Antibody substitutions against ExbD/TolR

The target is the biopolymer transport protein ExbD/TolR from Pleionea mediterranea: MSPLTKSSKPSGESKSLVIRISTGDLVSLDGRDVAISAIAANVQTWRVKNPESSVVLLTDPGASTSSLVKVADGVRQAGVFDIKISPMQ

The starting antibody Fv, with its heavy (H:) and light (L:) chains each numbered sequentially, is: VH: QVQLQESGPGLVKPSQTLSLTCTVSGYSITSGGDWNWIRQHPGKGLEWIGYILDRGVPIYNPSLKSRVTISRDTSKNQFSLKLSSVTAADTAVYYCARRGKRDSYWGQGTLVTVSS VL: DVVMTQSPLSLPVTLGQPASISCRSSQSLDGGIGDDNLEWFQQRPGQSPRLLIYGVSNRASGVPDRFSGSGSGTDFTLKISRVEAEDVGVYYCYQSFITPSTFGQGTKLEIK

A model of the two together, with the target as the first chain:
């Protein structure tokens, strides 16, 4: 989906949302466990209060590619396309 | 009106810890964006050291991770870099920078020389 | 690490003529996960870097419309439609999609 942004505001109001993907495909959002199927709804709720949000995906060594893709898809479904990946050690 | 300014010693001896502070005015470091440290070696390009997110989570370049700490003091609206066990290879101009989605604000840069 | 490779590294240009700078990433930056992961910076002589382009093709505030960005996947281009004297400096592509964030080697633009 091409972003049809109405905003030309400086990105000074943008806040980062941290989603961690752990071994066993456990996912947390700001430290709270969240089902992968609920990622889109949770990011949408976050975005209401933080309209120019970005997302950082922290991936543990045991996180699966499948889970990464599913989480990223949920984030995109919520309308956030600024996604960064940070492998944890 | 967002301004960033690096401060700290310009000369550091080998094996010591390089310590720099970025003072931010005109914008709160908790309000958004990524708060970066980036360096530029003499006659060379730019190297990303790491950043601290507006929510206080630091993320580091793996090549420096064992020696680097980025932290913040929200009461002073500052974020800081510590790089331990420095060598001559760490001589560079050090920049602090804010990256938002659509904008970027950089300090003027400060030269740090690592020399006996 | 994602290696960003720029071409050319030195770019002498006649005033008023177009300029084009290529950047290639060692991994795709457009893998269907994130959109805002390729940027271009300008560093004028004696100055700090300045953001020109974000999200491959969007001009940052205050950047003249003679600057444009394009590309996808691993291949990206910065174009200047008519080079002006103030455009002298070094241009860097930059990715922040996968840690560590990485810069290209820089392209030094000079007026002939």
């Amino acid at each position: 989906m091409s972003p049809l942004t109405k905003s030309s505001k400086p990105s000074g109001e943008s806040k980062s949302l941290v989603i961690r993907i752990s071994t066993g495909d456990l996912v947390s959002l700001d430290g709270r466990d969240v089902a992968i199927s609920a990622i889109a709804a949770n990011v949408q709720t976050w975005r209401v209060k933080n309209p120019e949000s970005s997302v950082v995906l922290l991936t543990d060594p045991g996180a699966s590619t499948s889970s990464l893709v599913k989480v990223a898809d949920g984030v995109r479904q919520a309308g956030v396309f600024d996604i960064k990946i940070s492998p944890m050690q | 009106q967002v301004q960033l300014q690096e401060s700290g010693p310009g000369l550091v001896k080998p094996s010591q810890t390089l310590s720099l502070t970025c003072t931010v005015s005109g914008y709160s470091i908790t309000s958004g964006g990524d708060w970066n440290w980036i360096r530029q070696h003499p006659g060379k390009g730019l190297e990303w050291i790491g950043y601290i997110l507006d929510r206080g989570v630091p993320i580091y370049n793996p090549s420096l991770k064992s020696r680097v700490t980025i932290s913040r003091d929200t009461s002073k609206n500052q974020f800081s870099l510590k790089l331990s066990s420095v060598t001559a290879a760490d001589t560079a101009v050090y920049y602090c920078a804010r990256r938002g989605k659509r904008d970027s604000y950089w300090g003027q840069g400060t030269l740090v020389t690592v020399s006996s | 690490d994602v290696v960003m490779t720029q071409s050319p590294l030195s770019l002498p240009v006649t005033l008023g003529q177009p300029a084009s700078i290529s950047c290639r990433s060692s991994q795709s930056l457009d893998g269907g996960i994130g959109d805002d992961n390729l940027e271009w910076f300008q560093q004028r002589p004696g100055q700090s870097p300045r953001l020109l382009i974000y999200g491959v093709s969007n001009r940052a505030s205050g950047v003249p419309d003679r600057f444009s960005g394009s590309g996808s996947g691993t291949d990206f281009t910065l174009k200047i439609s008519r080079v002006e004297a103030e455009d002298v400096g070094v241009y860097y592509c930059y990715q922040s999609f996968i840690t560590p964030s990485t810069f290209g080697q820089g392209t030094k633009l000079e007026i002939k």

Every structure and binding outcome here comes from computational prediction, and none has been measured.

1. H:Arg55, in CDR-H2, hydrogen-bonds to the backbone of target Ser16, forms a salt bridge with Asp30 and lies against Trp46. Could H:R55V boost affinity? Prediction: yes, it likely does. Valine only brushes target Lys15, Ser16 and Val18, so the contacts do not explain the gain. Perhaps a long, flexible arginine costs more to hold in place than its bonds repay. This variant becomes the template, the design on which further substitutions are made.

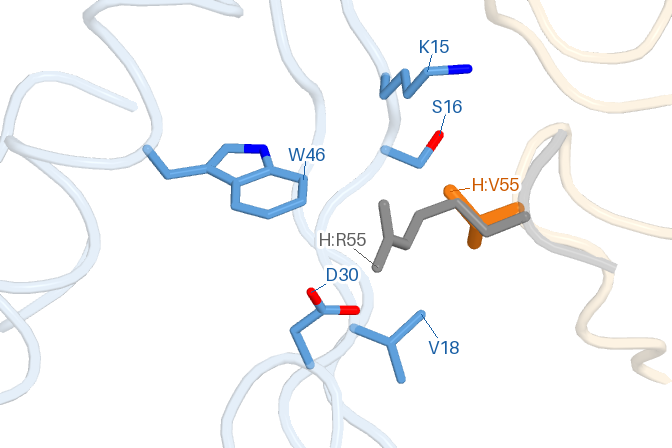
H:R55V near target Lys15, Ser16, Val18, Asp30 and Trp46, with the old side chain gray, the new one orange and target residues blue. The close-ups each come from a single predicted structure, whose polar contacts are dashed; some don't hold up in repeat predictions, and the text doesn't count them.

2. H:Gly33, in CDR-H1, grazes target Gly12 and Ser16. Does H:G33Y compromise binding relative to the template? Prediction: yes, severely. Tyrosine rests on target Ser14 and makes a backbone hydrogen bond with it, while L:Gly32 gains a bond to target Arg76. Added contacts need not mean a better fit, and this loop may depend on glycine's small size or flexibility.

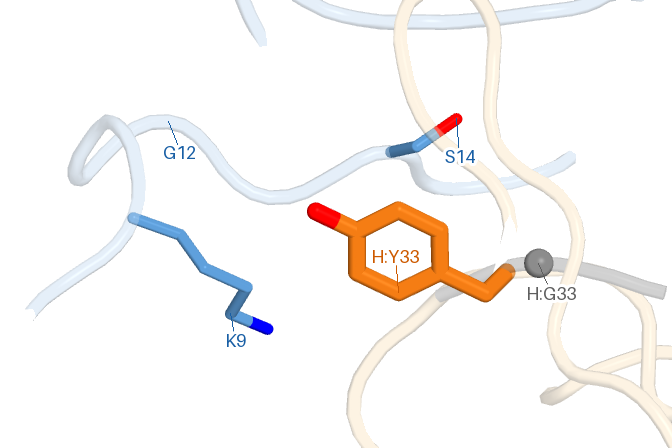
H:G33Y beside target Lys9, Gly12 and Ser14.

3. Next door, H:Gly32 shares a backbone hydrogen bond with target Gly12. How would you rate H:G32R: helpful, harmful or neutral? Prediction: very harmful. Arginine forms a salt bridge and a hydrogen bond with target Glu52, but H:Arg102 loses its own bridge to that residue, and L:Asn37 lets go of target Ile83. The new pairing seems merely to replace an existing one, at the price of a glycine.

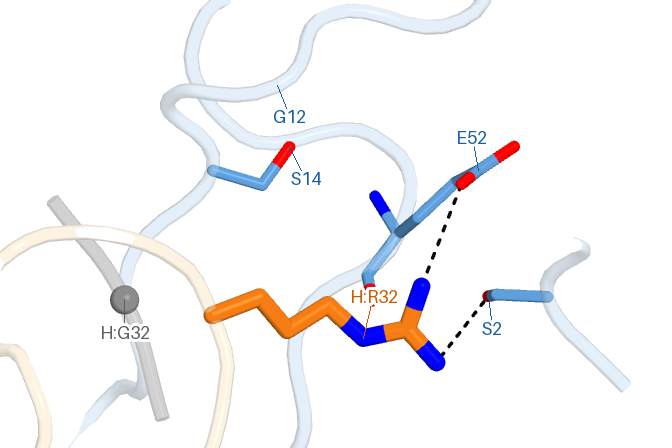
H:G32R with target Gly12, Ser14 and Glu52.

4. H:Tyr27 hydrogen-bonds to the backbone of target Gly12 and Glu13, and H:Ile59 sits against Ser86. L:Asp36 skims target Phe81 and Asp82, and L:Ile98 skims Ile85 and Pro87. Would a variant with H:Y27H, H:I59N, L:D36G and L:I98P bind less well than the template? Prediction: yes, less well. The binder shifts, and H:Asn59 bonds to target Gln89, but the tyrosine's bonds and the bridge from H:Arg102 to target Glu52 disappear. Those losses may matter, though no single substitution can be blamed.

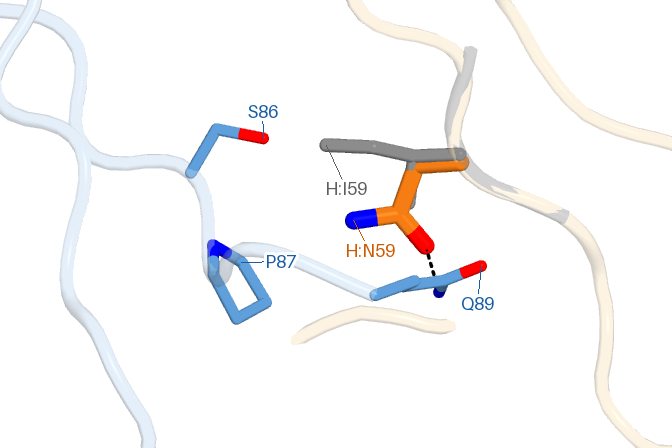
H:I59N near target Ser86, Pro87 and Gln89, with the old binder laid onto the new pose.

5. L:Asp36, in CDR-L1, lightly touches target Phe81 and Asp82. What would you expect L:D36Q to do to binding, if anything? Prediction: probably strengthen it. Glutamine makes no lasting contact, while L:Asp35 settles against target Phe81 and L:Asn37 loses its bond to Ile83. Removing a negative charge near target Asp82 plausibly eases repulsion, although glycine here did not rescue the previous variant. L:D36Q joins the template.

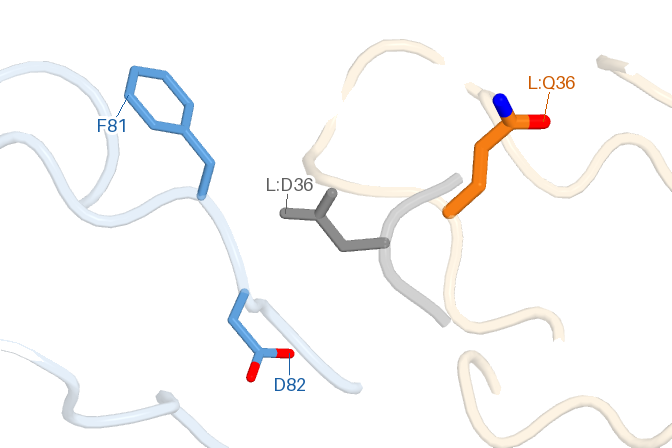
L:D36Q beside target Phe81 and Asp82.

6. H:Gly32 now just grazes target Glu13 and Ser14. Could the single added methyl group of H:G32A improve affinity? Prediction: no, it likely reduces it sharply. Alanine nestles against the same two residues, so lost contacts are no explanation. Since a small side chain fails as a large one did, the loop may need a backbone shape that only glycine adopts easily.

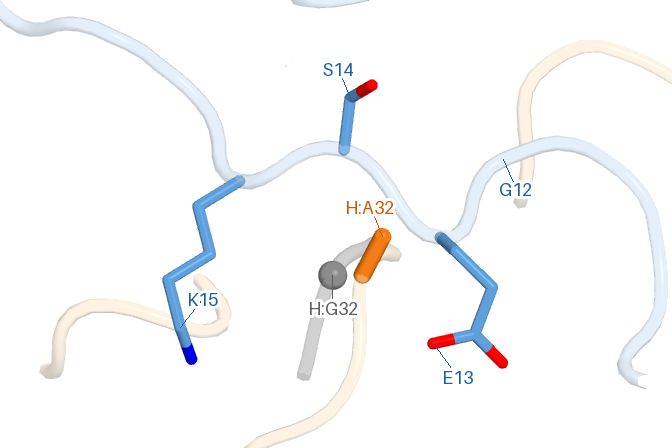
H:G32A alongside target Gly12, Glu13, Ser14 and Lys15.

7. H:Asp54 lies against target Lys15 and hydrogen-bonds to both the backbone and side chain of Ser16. H:Arg102 pairs with target Glu52, L:Gly34 brushes Phe81, and H:Gly100 has no regular partner. Do H:D54V, H:G100N, H:R102L and L:G34M together compromise binding? Prediction: yes, badly. The variant cannot be placed reliably on the target. Valine and leucine cannot make the polar bonds they replace, a plausible cause, but two glycines are lost as well.

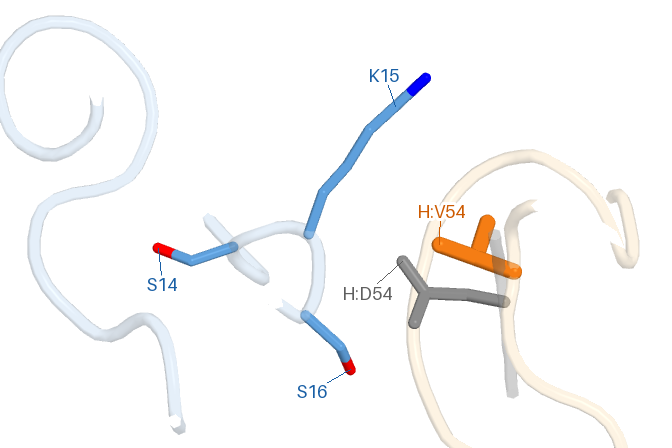
H:D54V near target Ser14, Lys15 and Ser16, with the variant laid onto the earlier design's pose.

8. H:Asp54 holds target Ser16, H:Ile59 touches Leu58 and Ser86, L:Gly34 skims Phe81, and L:Phe97 lies on Ile85, backbone bonded to backbone. Do H:D54S, H:I59Y, L:G34L and L:F97W help, hurt or leave binding alone? Prediction: they hurt greatly. Again no dependable binding arrangement emerges. This variant and the last both replace H:Asp54 and L:Gly34, which casts suspicion on those positions without isolating either.

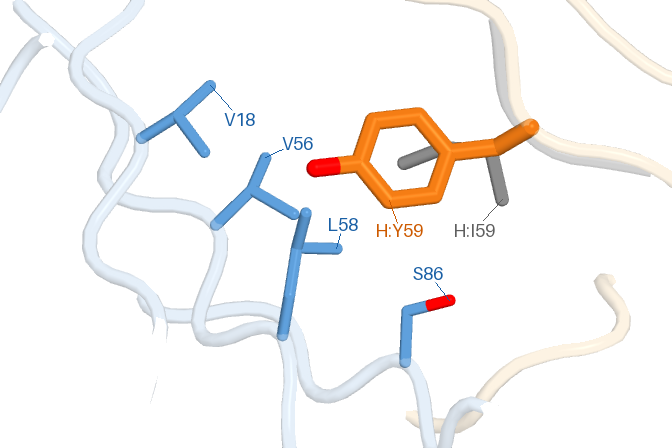
H:I59Y near target Val18, Val56, Leu58 and Ser86, with the variant laid onto the earlier design's pose.

9. H:Arg98, in CDR-H3, makes only glancing contact with target Glu13. Would the H:R98H variant bind less well than the template? Prediction: yes, less well. Histidine rests on target Pro10 instead. Shorter and mostly uncharged, it may forfeit a favorable attraction to the glutamate.

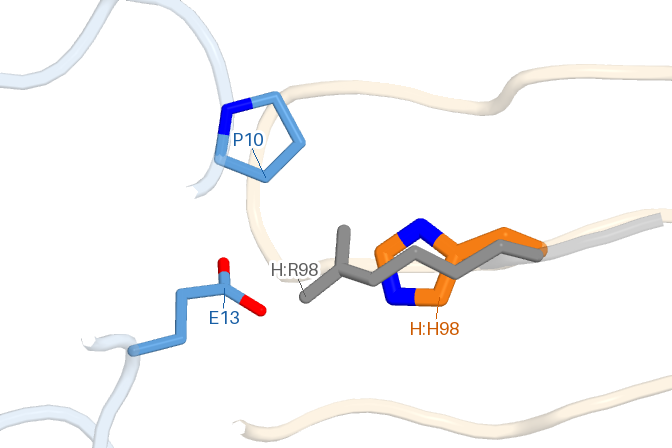
H:R98H with target Pro10 and Glu13.

10. H:Gly26 has no steady partner, H:Gly32 grazes target Glu13 and Ser14, H:Leu53 presses on Ser16 and Val56, and L:Phe97 holds Ile85. What should H:G26A, H:G32I, H:L53I and L:F97W do to binding? Prediction: probably weaken it greatly. H:Ile32 meets target Ser14 and Ser53, H:Ile53 sits more loosely than leucine did, and L:Trp97 keeps the hold on Ile85. Losing H:Gly32 could be enough, given the earlier single substitutions, but the others may contribute.

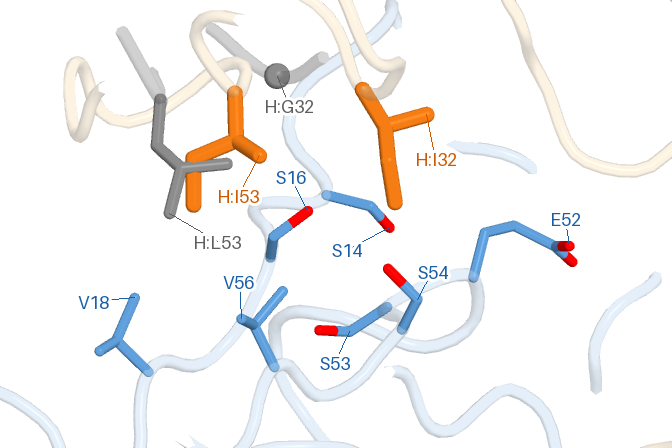
H:G32I and H:L53I among target Ser14, Ser16, Val18, Ser53 and Val56.

11. H:Tyr51 brushes target Val56, and L:Leu29 has no lasting contact. L:Asp35 and L:Phe97 lie against target Phe81 and Ile85 respectively, each with a backbone hydrogen bond. Could H:Y51L, L:L29F, L:D35L and L:F97L boost affinity? Prediction: yes, they likely do. H:Leu51, H:Trp48 and H:Ile59 gather around target Lys84, and H:Arg99 forms a salt bridge with Asp82. L:Leu97 keeps the backbone bond and touches both target Ile83 and Ile85, while L:Phe29 and L:Leu35 make no steady contact. A closer fit along this target strand may explain the gain. All four enter the template, with the credit undivided.

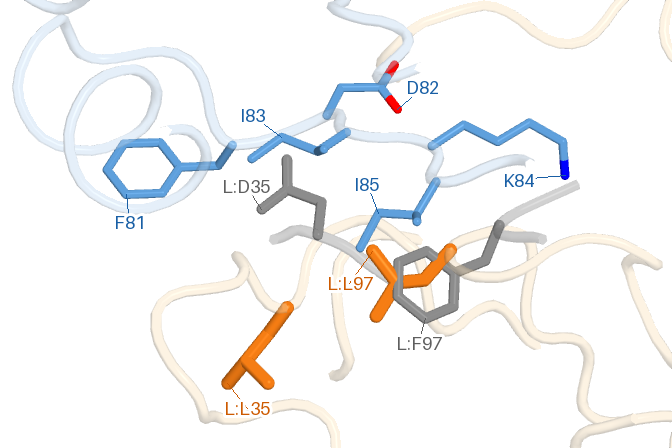
L:F97L and L:D35L beside the target stretch from Phe81 to Ile85.

12. H:Gly33 skims target Ser16, H:Arg99 pairs with Asp82, L:Gly32 skims Arg76, and L:Gly31 has no regular partner. Do H:G33T, H:R99K, L:G31N and L:G32H compromise binding? Prediction: yes, they do. L:His32 gains a backbone bond to target Arg76, but H:Lys99 fails to keep the salt bridge, and H:Trp48 and H:Ile59 leave target Lys84. Keeping a charge need not preserve its pairing, though replacing three glycines could matter just as much.

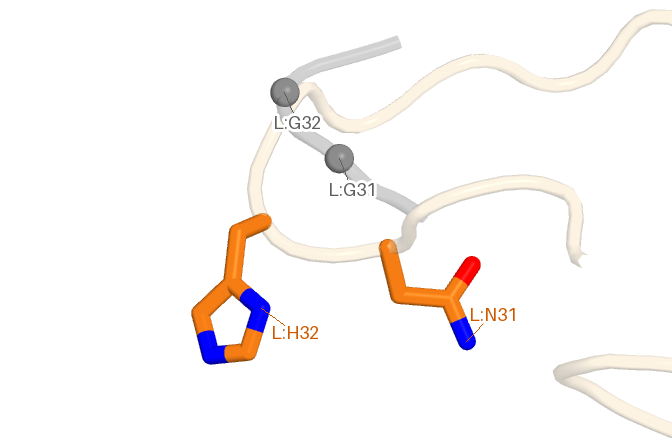
L:G32H and L:G31N, with the old binder laid onto the new pose and no target residue close enough to draw.

13. Neither L:Asp30, in CDR-L1, nor L:Val56, in CDR-L2, touches the target steadily. How would you rate L:D30N with L:V56A? Prediction: helpful. L:Asn30 now grazes target Asp73 and Arg76, and L:Ala56 stays clear. L:Phe29 comes to rest on Leu68 and Val69 of the target helix, and H:Lys101 pairs with target Asp82, though L:Asn37 loses a bond there. Shedding a negative charge near Asp73 may let the loop approach the helix, but neither substitution is tried alone. Both join the template.

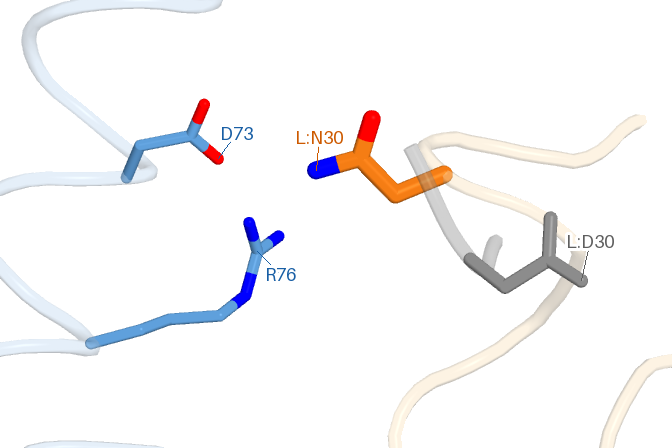
L:D30N near target Asp73 and Arg76.

14. H:Lys101, in CDR-H3, lies against target Glu52, bonds to its backbone and forms a salt bridge with Asp82. Would the H:K101Q variant bind less well? Prediction: no, about as well. Glutamine keeps the bond to Glu52 and still touches Asp82. The charge seems dispensable, perhaps because H:Arg99 also serves that aspartate. The template retains lysine.

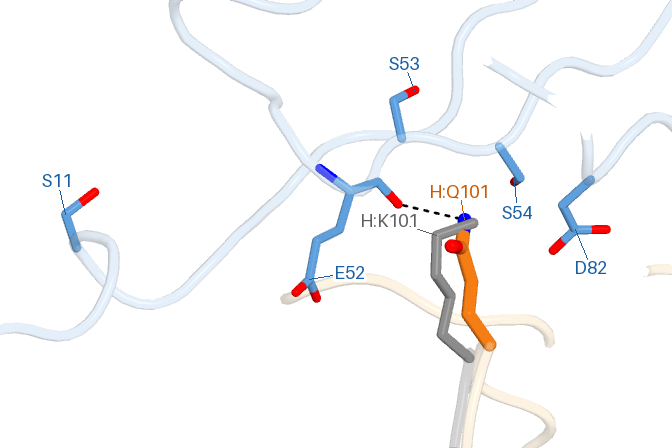
H:K101Q with target Glu52, Ser53, Ser54 and Asp82.

15. H:Tyr27 bonds to the backbone of target Gly12, H:Ser31 and H:Gly33 graze the same loop, and L:Asn37 bonds to the backbone of target Ile83. What do you expect from H:Y27S, H:S31Y, H:G33D and L:N37L? Prediction: probably much weaker binding. The binder shifts and both bonds vanish. H:Tyr31 lies against target Glu13 and Lys15, while H:Asp33 bonds to Ser54 but sits near the like-charged Asp82. Repulsion, the lost bonds and the lost glycine could all contribute.

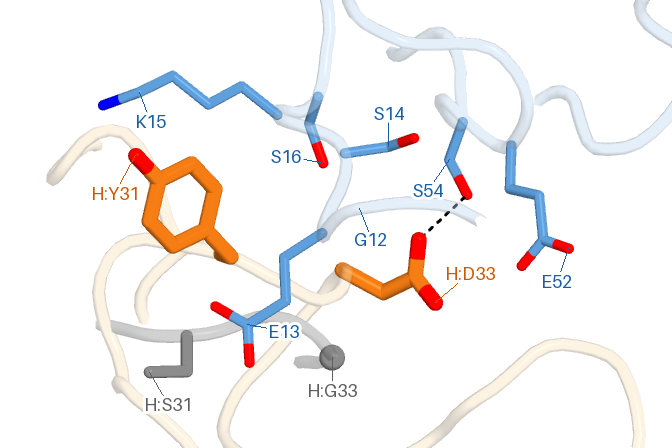
H:S31Y and H:G33D near target Glu13, Lys15, Glu52 and Ser54.

16. H:Tyr27 bonds to target Gly12, and H:Gly32 skims Gly12 through Ser14. L:Phe29 covers target Leu68, Val69, Ala72, Arg76 and Ile85, while L:Gln36 lies on Phe81 and Asp82. Could H:Y27F, H:G32K, L:F29Y and L:Q36N raise affinity? Prediction: no, they likely lower it steeply. H:Lys32 pairs with target Glu52 and L:Asn36 bonds to Phe81, but H:Phe27 and L:Tyr29 lose their footing. The former lacks a bonding hydroxyl, and the latter brings one to a largely hydrophobic patch. Still, replacing H:Gly32 might alone explain the result.

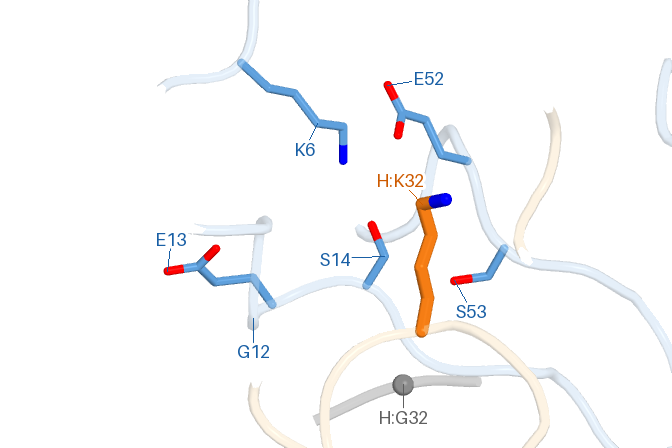
H:G32K among target Gly12, Glu13, Ser14, Glu52 and Ser53.

17. H:Asp103, in CDR-H3, has no steady target contact in the template. Does H:D103T compromise binding? Prediction: no, it roughly matches the template. Threonine finds no partner either. H:Lys101 loses its bonds to target Glu52 and Asp82, another suggestion that they contribute little. Aspartate stays.

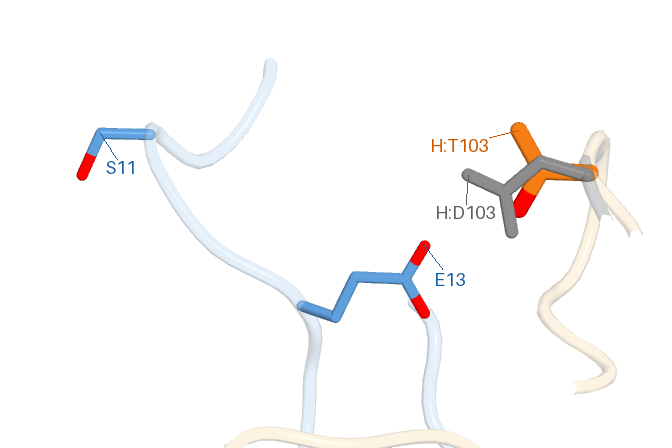
H:D103T near target Ser11 and Glu13.

18. H:Tyr27 bonds to the backbone of target Gly12, and H:Arg102 pairs with Glu52. Are H:Y27K and H:R102N together helpful, harmful or neutral? Prediction: harmful. H:Lys27 takes over the bridge to Glu52, H:Asn102 finds no partner, and H:Lys101 loses its contacts. Moving the positive charge to CDR-H1 apparently fails to repay the lost tyrosine and CDR-H3 interactions, and the template stands.

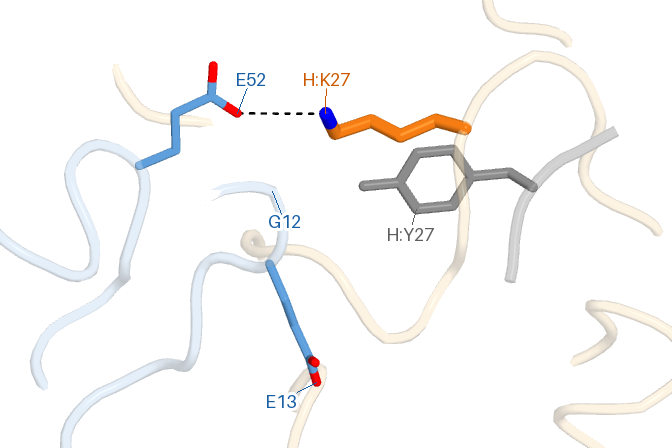
H:Y27K with target Gly12, Glu13 and Glu52.

The best design overall is variant 13, which carries H:Y51L, H:R55V, L:L29F, L:D30N, L:D35L, L:D36Q, L:V56A and L:F97L. It has a confidently modelled interface and is predicted to bind far better than the start: VH: QVQLQESGPGLVKPSQTLSLTCTVSGYSITSGGDWNWIRQHPGKGLEWIGLILDVGVPIYNPSLKSRVTISRDTSKNQFSLKLSSVTAADTAVYYCARRGKRDSYWGQGTLVTVSS VL: DVVMTQSPLSLPVTLGQPASISCRSSQSFNGGIGLQNLEWFQQRPGQSPRLLIYGASNRASGVPDRFSGSGSGTDFTLKISRVEAEDVGVYYCYQSLITPSTFGQGTKLEIK

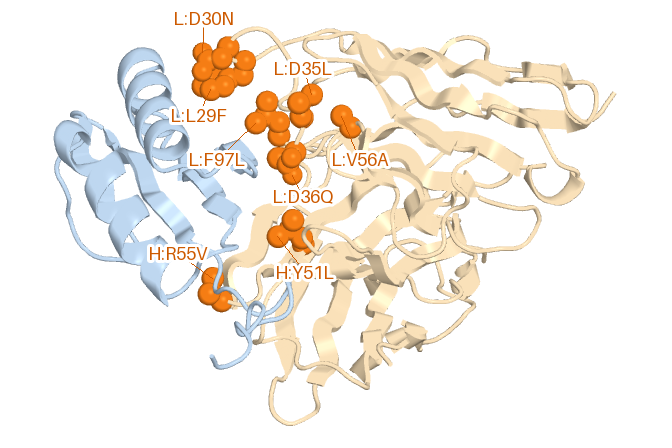
The final complex, with the target pale blue, the binder pale orange and side chains that differ from the start as orange spheres.

What does this target want from a binder? The predictions favor a close fit along its strand from Ile83 to Pro87. L:Leu97 and L:Thr99 pair backbone to backbone with target Ile85, L:Asn37 bonds to Ile83, and H:Trp48, H:Leu51 and H:Ile59 surround Lys84 with nonpolar side chains. The target helix around Leu68 and Val69 suits a hydrophobic ring such as L:Phe29.

On the heavy chain, the favored designs keep hydrogen-bonding side chains at H:Tyr27 and H:Asp54 for target Gly12 and Ser16, leucine at H:53 against Val56, and a compact valine at H:55. They also keep H:Arg98 near the target's Gly12 and Glu13, H:Arg99 for Asp82 and H:Arg102 for Glu52, whereas H:101 and H:103 tolerate a neutral polar residue. Many of these preferences rest on grouped substitutions and remain tentative.

The predictions disfavor aspartates in CDR-L1 near target Asp73 and Asp82, and new salt bridges that merely displace existing ones. Most clearly, they favor leaving H:Gly32 and H:Gly33 alone, since every variant that replaces either is predicted to bind less well, even when it adds contacts.